The starting design is a 67-residue minibinder that sets two helices and their connecting loop against bacterial translation initiation factor IF-3.

Target: MDLVEIAPQAKPPVCKIIDFGKFKYEQQKREKIQRKNQIVSVLKEIRFHPNTDVHDFEFKTKHAINFLEEGNKVKATVMFKGREMAYTGQGKDLLNRFIERTEEIAKVETPIKLEGRNMSVILVPISKKGKKQKK

Starting design: GPPPPDSPAALREAREAVDRARRMLEPKYGYTPEEVLEDISLLEEQGSPDTRAGARIAKRIVERLVQ

Backbone model:
């Protein structure tokens, strides 16, 4: 038993400093987990149009993914103008693609529905707080 | 805290938002300037710091384009 070995591994002041840092980290982690157990999510909105091209679709989907990764709900809405109501199939296809692009990190809370000139869907993050992974 | 001006990420966000706004304003799509500015305002209200900074820049540019 060398004094040097005891000092690096078992010294009370050094061990307390190392243990305190780990203790503080674990305490902060536990408090963060407790805050996450409270359901705190904000509803973010992403608006599409039936004429949204691939570049605009990817742009808005990127932002929606960021919102979902932050734990927020996303309402994705396709807004139709009067003559565009003949093309609601395009809007549904767009929202299905959006759902597919986000399926690894989100699930559908409110199915696609058309209300007036707005077709919308609401997604919620697949919760890492629920301790289950998507298959 | 306020988003950093002129960060590379904020400038990329601004460019992308302006390019999108220019496409939406093409006559074949039929969007009004107000609709386009509302889309940018959603990013300004909801985005990350870089996205909000980029949207703010893009909003000023698009406002000049439509006036």
């Amino acid at each position: 038993m060398d004094l040097v070995e005891i000092a690096p591994q078992a010294k009370p002041p050094v061990c307390k400093i190392i243990d305190f840092g780990k203790f503080k980290y674990e305490q902060q982690k536990r408090e963060k987990i407790q805050r996450k157990n409270q359901i705190v999510s904000v509803l973010k909105e992403i608006r599409f149009h039936p004429n949204t091209d691939v570049h605009d679709f990817e742009f808005k989907t990127k932002h929606a993914i960021n919102f979902l990764e932050e734990g927020n709900k996303v309402k994705a809405t396709v807004m139709f103008k009067g003559r565009e109501m003949a093309y609601t199939g395009q809007g549904k296809d767009l929202l299905n693609r959006f759902i597919e692009r986000t399926e690894e990190i989100a699930k559908v809370e409110t199915p696609i529905k058309l209300e007036g000139r707005n077709m919308s869907v609401i997604l919620v993050p697949i919760s890492k707080k629920g301790k289950k992974q998507k298959k | 805290g306020p988003p950093p001006p002129d960060s590379p990420a904020a400038l990329r966000e601004a460019r992308e938002a302006v390019d999108r706004a220019r496409r939406m304003l093409e006559p074949k799509y039929g969007y009004t300037p107000e609709e386009v500015l509302e889309d940018i305002s959603l990013l300004e209200e909801q985005g990350s710091p870089d996205t909000r900074a980029g949207a703010r820049i893009a909003k000023r540019i698009v406002e000049r384009l439509v006036q």

In helix 1, R20 and R23 meet the target helix bearing D56 and F59. Loop residue Y31 rests on target H49. From helix 2, E35, E38 and D39 form salt bridges with target K81, R47 and K60, while L42 lies against target R47, L43 against target F59 and H63, and Q46 along a target strand. All structures and binding outcomes here are computational predictions, with no measurement behind them. Each mutant is compared with the parent, the best design up to that point.

The first substitution, R20A, removes an arginine that packs against target D56 and F59, near target K60. Predicted affinity increases, and this mutant becomes the parent. Alanine keeps the F59 contact, and probably helps by relieving repulsion between two positive side chains.

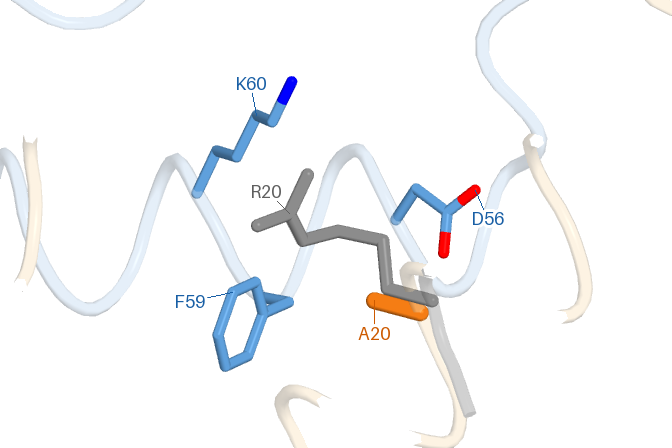
R20A beside target D56, F59 and K60, with the old side chain in gray, the new in orange and target residues in blue. Dashes in these pictures mark polar contacts in a single prediction; the text counts only contacts that most of the models share.

E16K reverses the charge of a helix 1 glutamate that touches target F59 and pairs with target K62. Predicted binding is greatly reduced, and the parent is kept. No reliable bound pose emerges, plausibly because an attraction to K62 has become a repulsion.

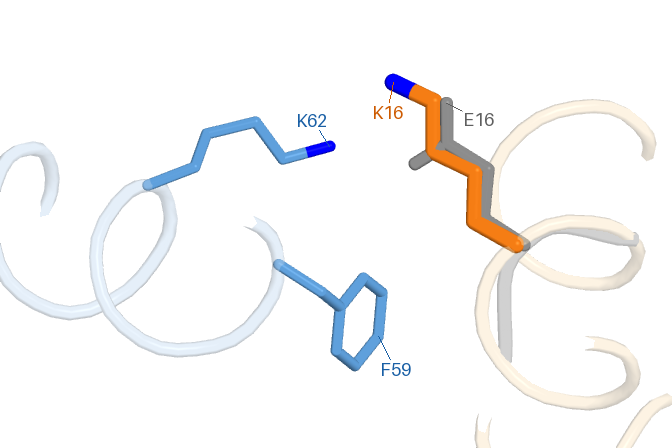
E16K overlaid on the parent's pose, with target F59 and K62.

The next mutant combines E13K, A20V and L43G. In the parent, E13 pairs with target K62, A20 touches target F59, and L43 covers target F59 and H63. Predicted affinity decreases sharply, so none is retained. The complex cannot be modelled with confidence. Charge reversal and the loss of a hydrophobic side chain to helix-weakening glycine are both possible causes.

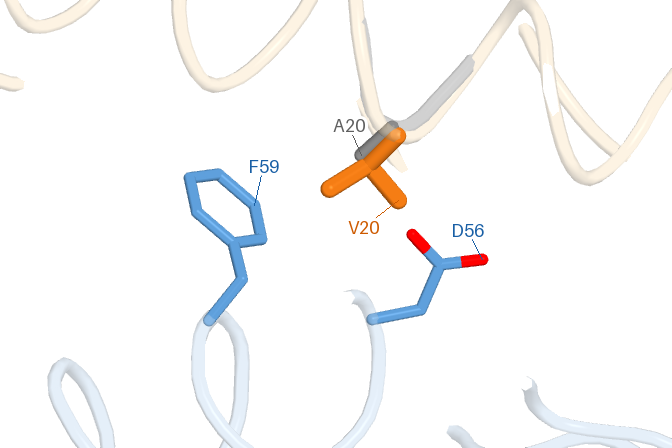
A20V overlaid on the parent's pose, with target D56 and F59.

Y31R, D39E and L42A alter the tyrosine on target H49, an aspartate bridging target R47 and K60, and the leucine against R47. Predicted binding is much reduced, and the parent stands. With no dependable pose, the cause is uncertain, although removing both a ring and a leucine may sacrifice too much packing.

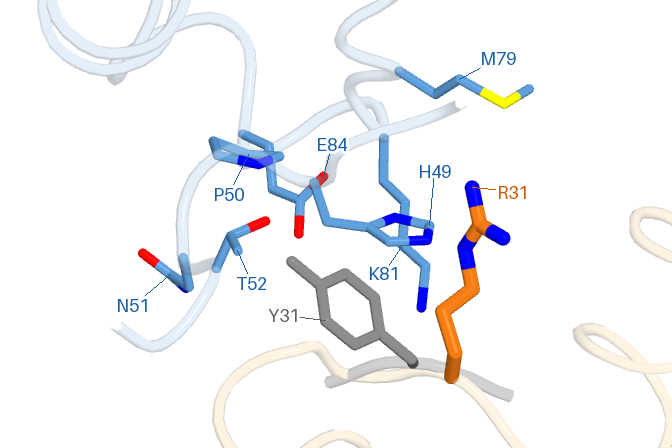
Y31R overlaid on the parent's pose, with target residues including H49, N51 and K81.

R23N, Y31T and T32E follow. R23 pairs with target D53 and D56 and lies against target H55, Y31 contacts target H49, and T32 only grazes target K81. Again predicted affinity decreases steeply, and the mutant is dropped. It has no well-defined pose. Loss of the tyrosine is shared with the preceding mutant, but neither isolates its effect.

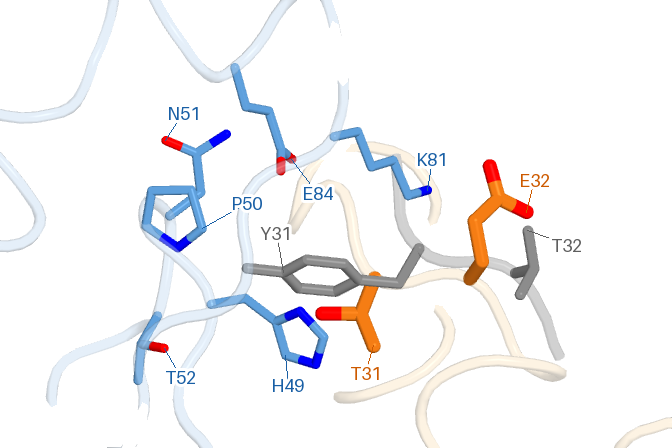
Y31T and T32E overlaid on the parent's pose, with target residues including H49, K81 and E84.

E35D shortens by one methylene the helix 2 side chain that pairs with target K81. Predicted binding is greatly reduced, leaving the parent in place. Although the charge is conserved, no convincing pose is found, suggesting that the carboxylate needs glutamate's reach.

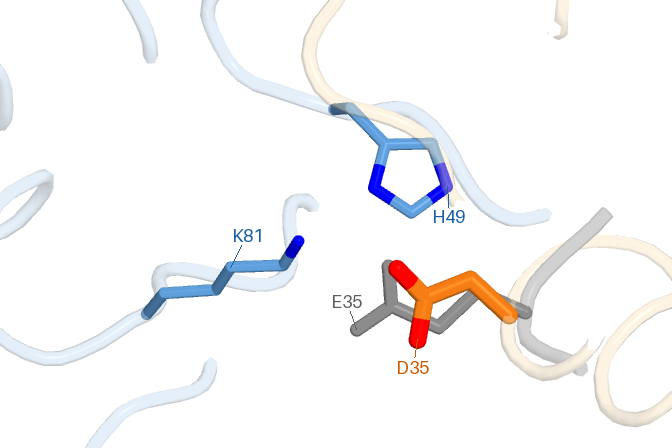
E35D overlaid on the parent's pose, with target H49 and K81.

A20W, E26Q and D39T are made together. A20 touches target F59, loop residue E26 has no consistent target contact, and D39 bridges target R47 and K60. Predicted affinity increases greatly, and all three enter the parent. W20 packs against target D56, F59 and K60 and hydrogen-bonds to D56. Q26 remains free of steady contacts, and T39 just brushes K60. Elsewhere in the binder, M24 now meets D56 and Y31 hydrogen-bonds to D56 and K60, while E16 leaves F59 and Y29 leaves target N51. The indole, with its broad face and hydrogen-bond donor, is an attractive explanation, but its contribution cannot be separated from the others.

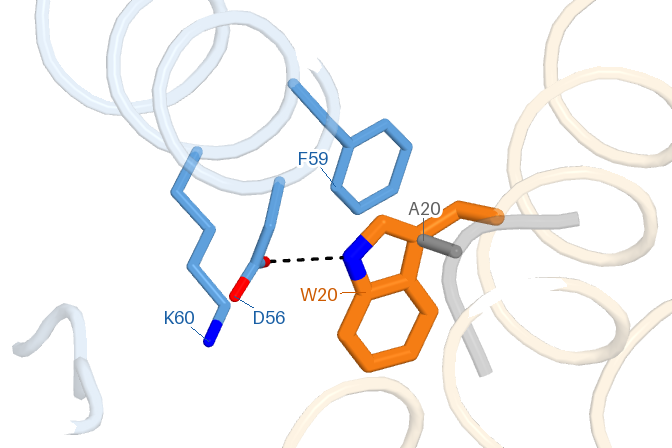
A20W with target D56, F59 and K60.

E38Q neutralizes the helix 2 glutamate paired with target R47. Predicted binding is reduced, and E38 stays. Glutamine makes only marginal contact with the arginine. Since the two side chains are similar in size, the charge is probably what matters.

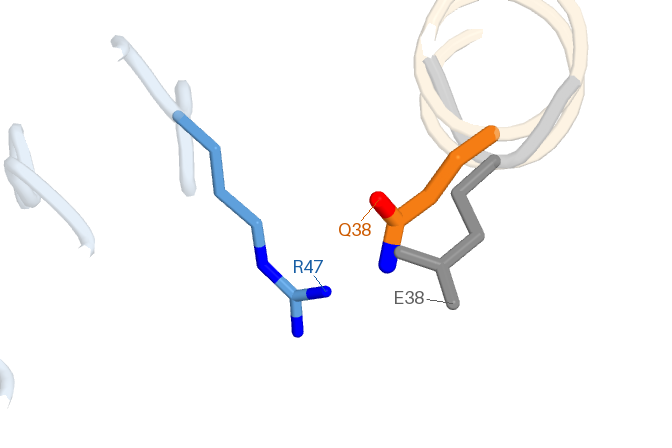
E38Q with target R47.

Another mutant carries R23E, Y29F and Q46T. R23 pairs with target D53 and touches target H55, and Y29 packs on and hydrogen-bonds to D53. Q46 lies against target K44 and F67, with hydrogen bonds involving the backbone at target K44 and E45. Predicted affinity decreases markedly, so the parent is unchanged. The binder shifts, and none of the new residues holds a steady contact. Binder G30 also loses its backbone hydrogen bond to target K81, and L42 leaves target R47. Disturbing polar contacts in several places at once probably loosens the pose.

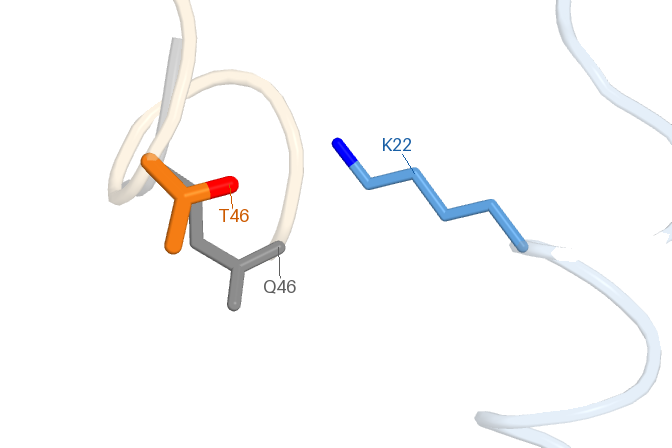
Q46T with target K22, the parent binder overlaid on the mutant's pose.

R23E alone tests the arginine's contacts with target D53 and H55. Predicted binding is reduced, though less than in the triple mutant, and the substitution is discarded. Glutamate finds no lasting partner. Either the missing salt bridge or a new negative charge near target D53 and D56 could be responsible.

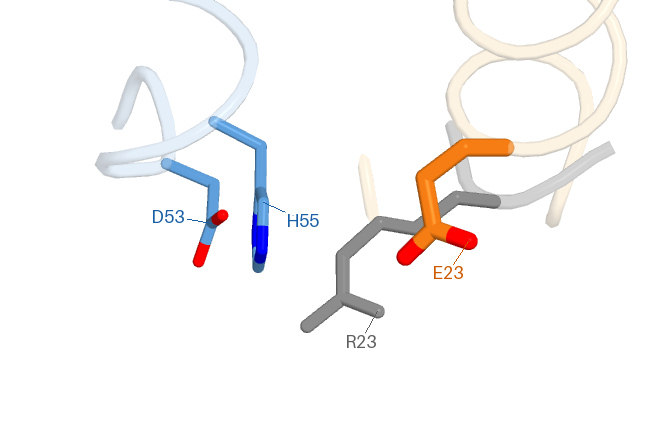
R23E with target D53 and H55.

R23P replaces the same arginine, again with target D53 and H55 as its partners. Predicted binding is essentially unchanged, and the parent is retained. Proline makes no steady contact either, so the salt bridge appears dispensable. The penalty for glutamate therefore more likely reflects repulsion from this acidic patch.

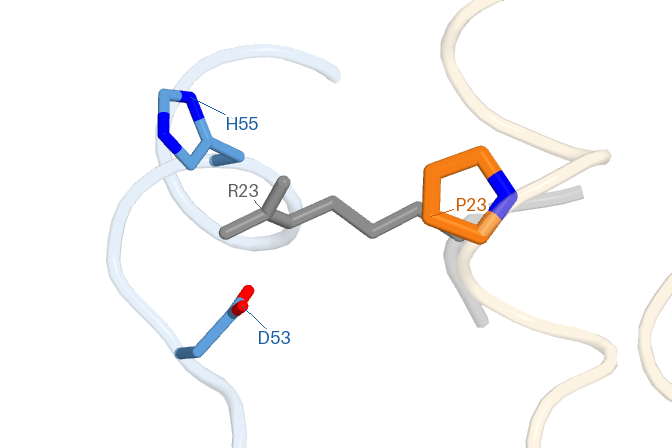
R23P with target D53 and H55.

R23L is then combined with G30R, which replaces the loop glycine whose backbone hydrogen-bonds to target K81. Predicted binding is improved, and the double mutant becomes the parent. L23 packs against target H55, joined by binder M24 and Y29, whereas R30 has no steady target contact. Y31 gains a hydrogen bond to the backbone of target D53 but gives up target H49 and K60, and W20 also leaves K60. Better packing around H55 may explain the gain, though either substitution could drive the rearrangement.

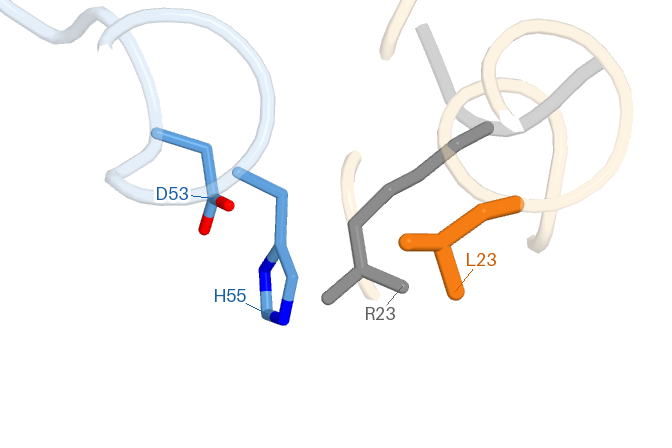
R23L with target D53 and H55.

A17I and M24W enlarge two helix 1 residues: A17 barely reaches target F59, and M24 lies against target H55 and D56. Predicted affinity decreases sharply, and neither is adopted. The model yields no trustworthy pose. The extra bulk may crowd a surface already occupied by binder W20 and L23.

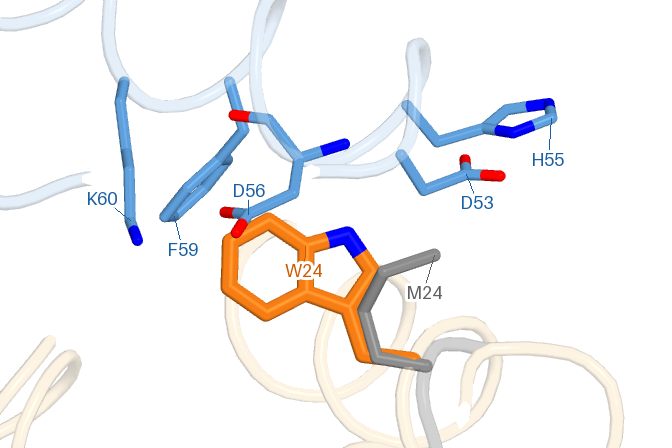
M24W overlaid on the parent's pose, with target residues including H55, D56 and F59.

E16N, Y31V and L42A change the partner of target K62, the tyrosine that packs on and hydrogen-bonds to target D53 and D56, and the leucine against target R47. Predicted binding is greatly reduced, so the parent remains. No secure pose is obtained. Each replacement removes a charge, a hydroxyl or packing surface, and any of these losses could contribute.

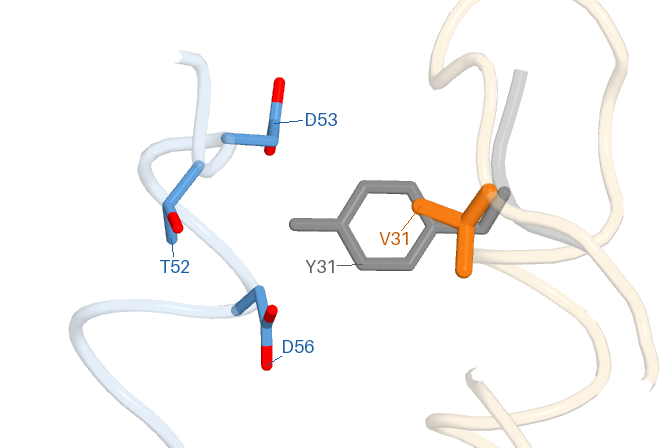
Y31V overlaid on the parent's pose, with target T52, D53 and D56.

L23P and L43V replace the leucine on target H55 and the leucine on target F59 and H63. Predicted affinity decreases greatly, and both leucines stay. In a shifted pose, P23 scarcely touches H55, and V43 keeps H63 but loses F59. Binder W20, Y29 and Y31 lose contacts with target D56, H55 and D53, respectively. New contacts from binder E13 to target K62, A17 to F59 and W20 to H55 do not compensate. Proline was tolerated in place of arginine, which casts suspicion on the shorter valine, but here proline also removes leucine's packing.

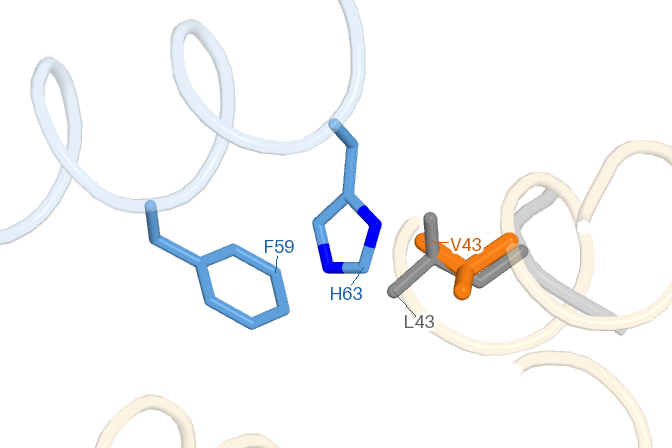
L43V with target F59 and H63.

E35Q keeps the length of the side chain paired with target K81 but removes its charge. Predicted binding is much reduced, and the parent is kept. As with aspartate, no reliable pose results, suggesting that this position needs both charge and reach.

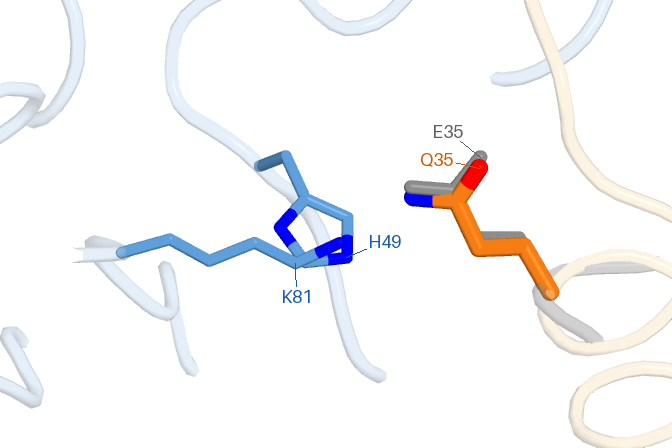
E35Q overlaid on the parent's pose, with target H49 and K81.

The best design thus differs from the start by R20W, R23L, E26Q, G30R and D39T. Its interface is confidently modelled, and its predicted binding is greatly improved.

Final design: GPPPPDSPAALREAREAVDWARLMLQPKYRYTPEEVLETISLLEEQGSPDTRAGARIAKRIVERLVQ

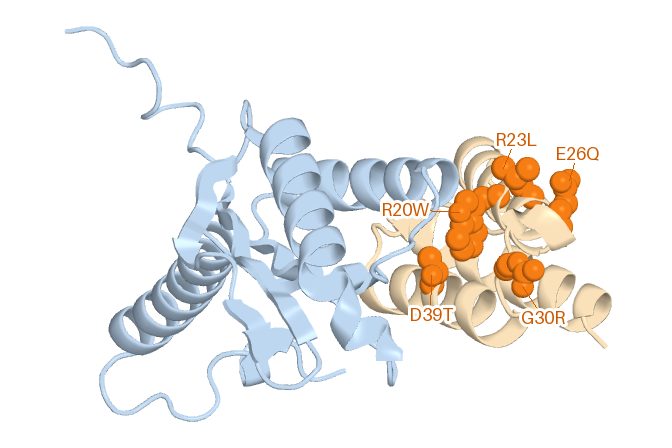
The final complex, with the target in pale blue, the binder in pale orange and side chains that differ from the start as orange spheres.

Against this target, the predictions favor a closely packed center with acidic side chains around it. Binder W20, L23, M24 and L43 supply large, mainly nonpolar surfaces over target H55, D56, F59 and H63, with the smaller T39 against F59 and K60. Y31 adds a ring and hydrogen bonding at target D53 and D56, Y29 packs nearby, and L42 and Q46 hold the target strand around R47 and K44. Support for most of these comes from combined substitutions or modelled contacts. Single substitutions argue more directly for glutamates at binder positions 16, 35 and 38, facing target K62, K81 and R47.

The predictions disfavor lysine at position 16, arginine at 20, negative charge at 23, a shortened or neutral residue at 35, and a neutral one at 38. Less certainly, they caution against replacing Y31, trimming L42 or L43, and enlarging positions 17 and 24 together.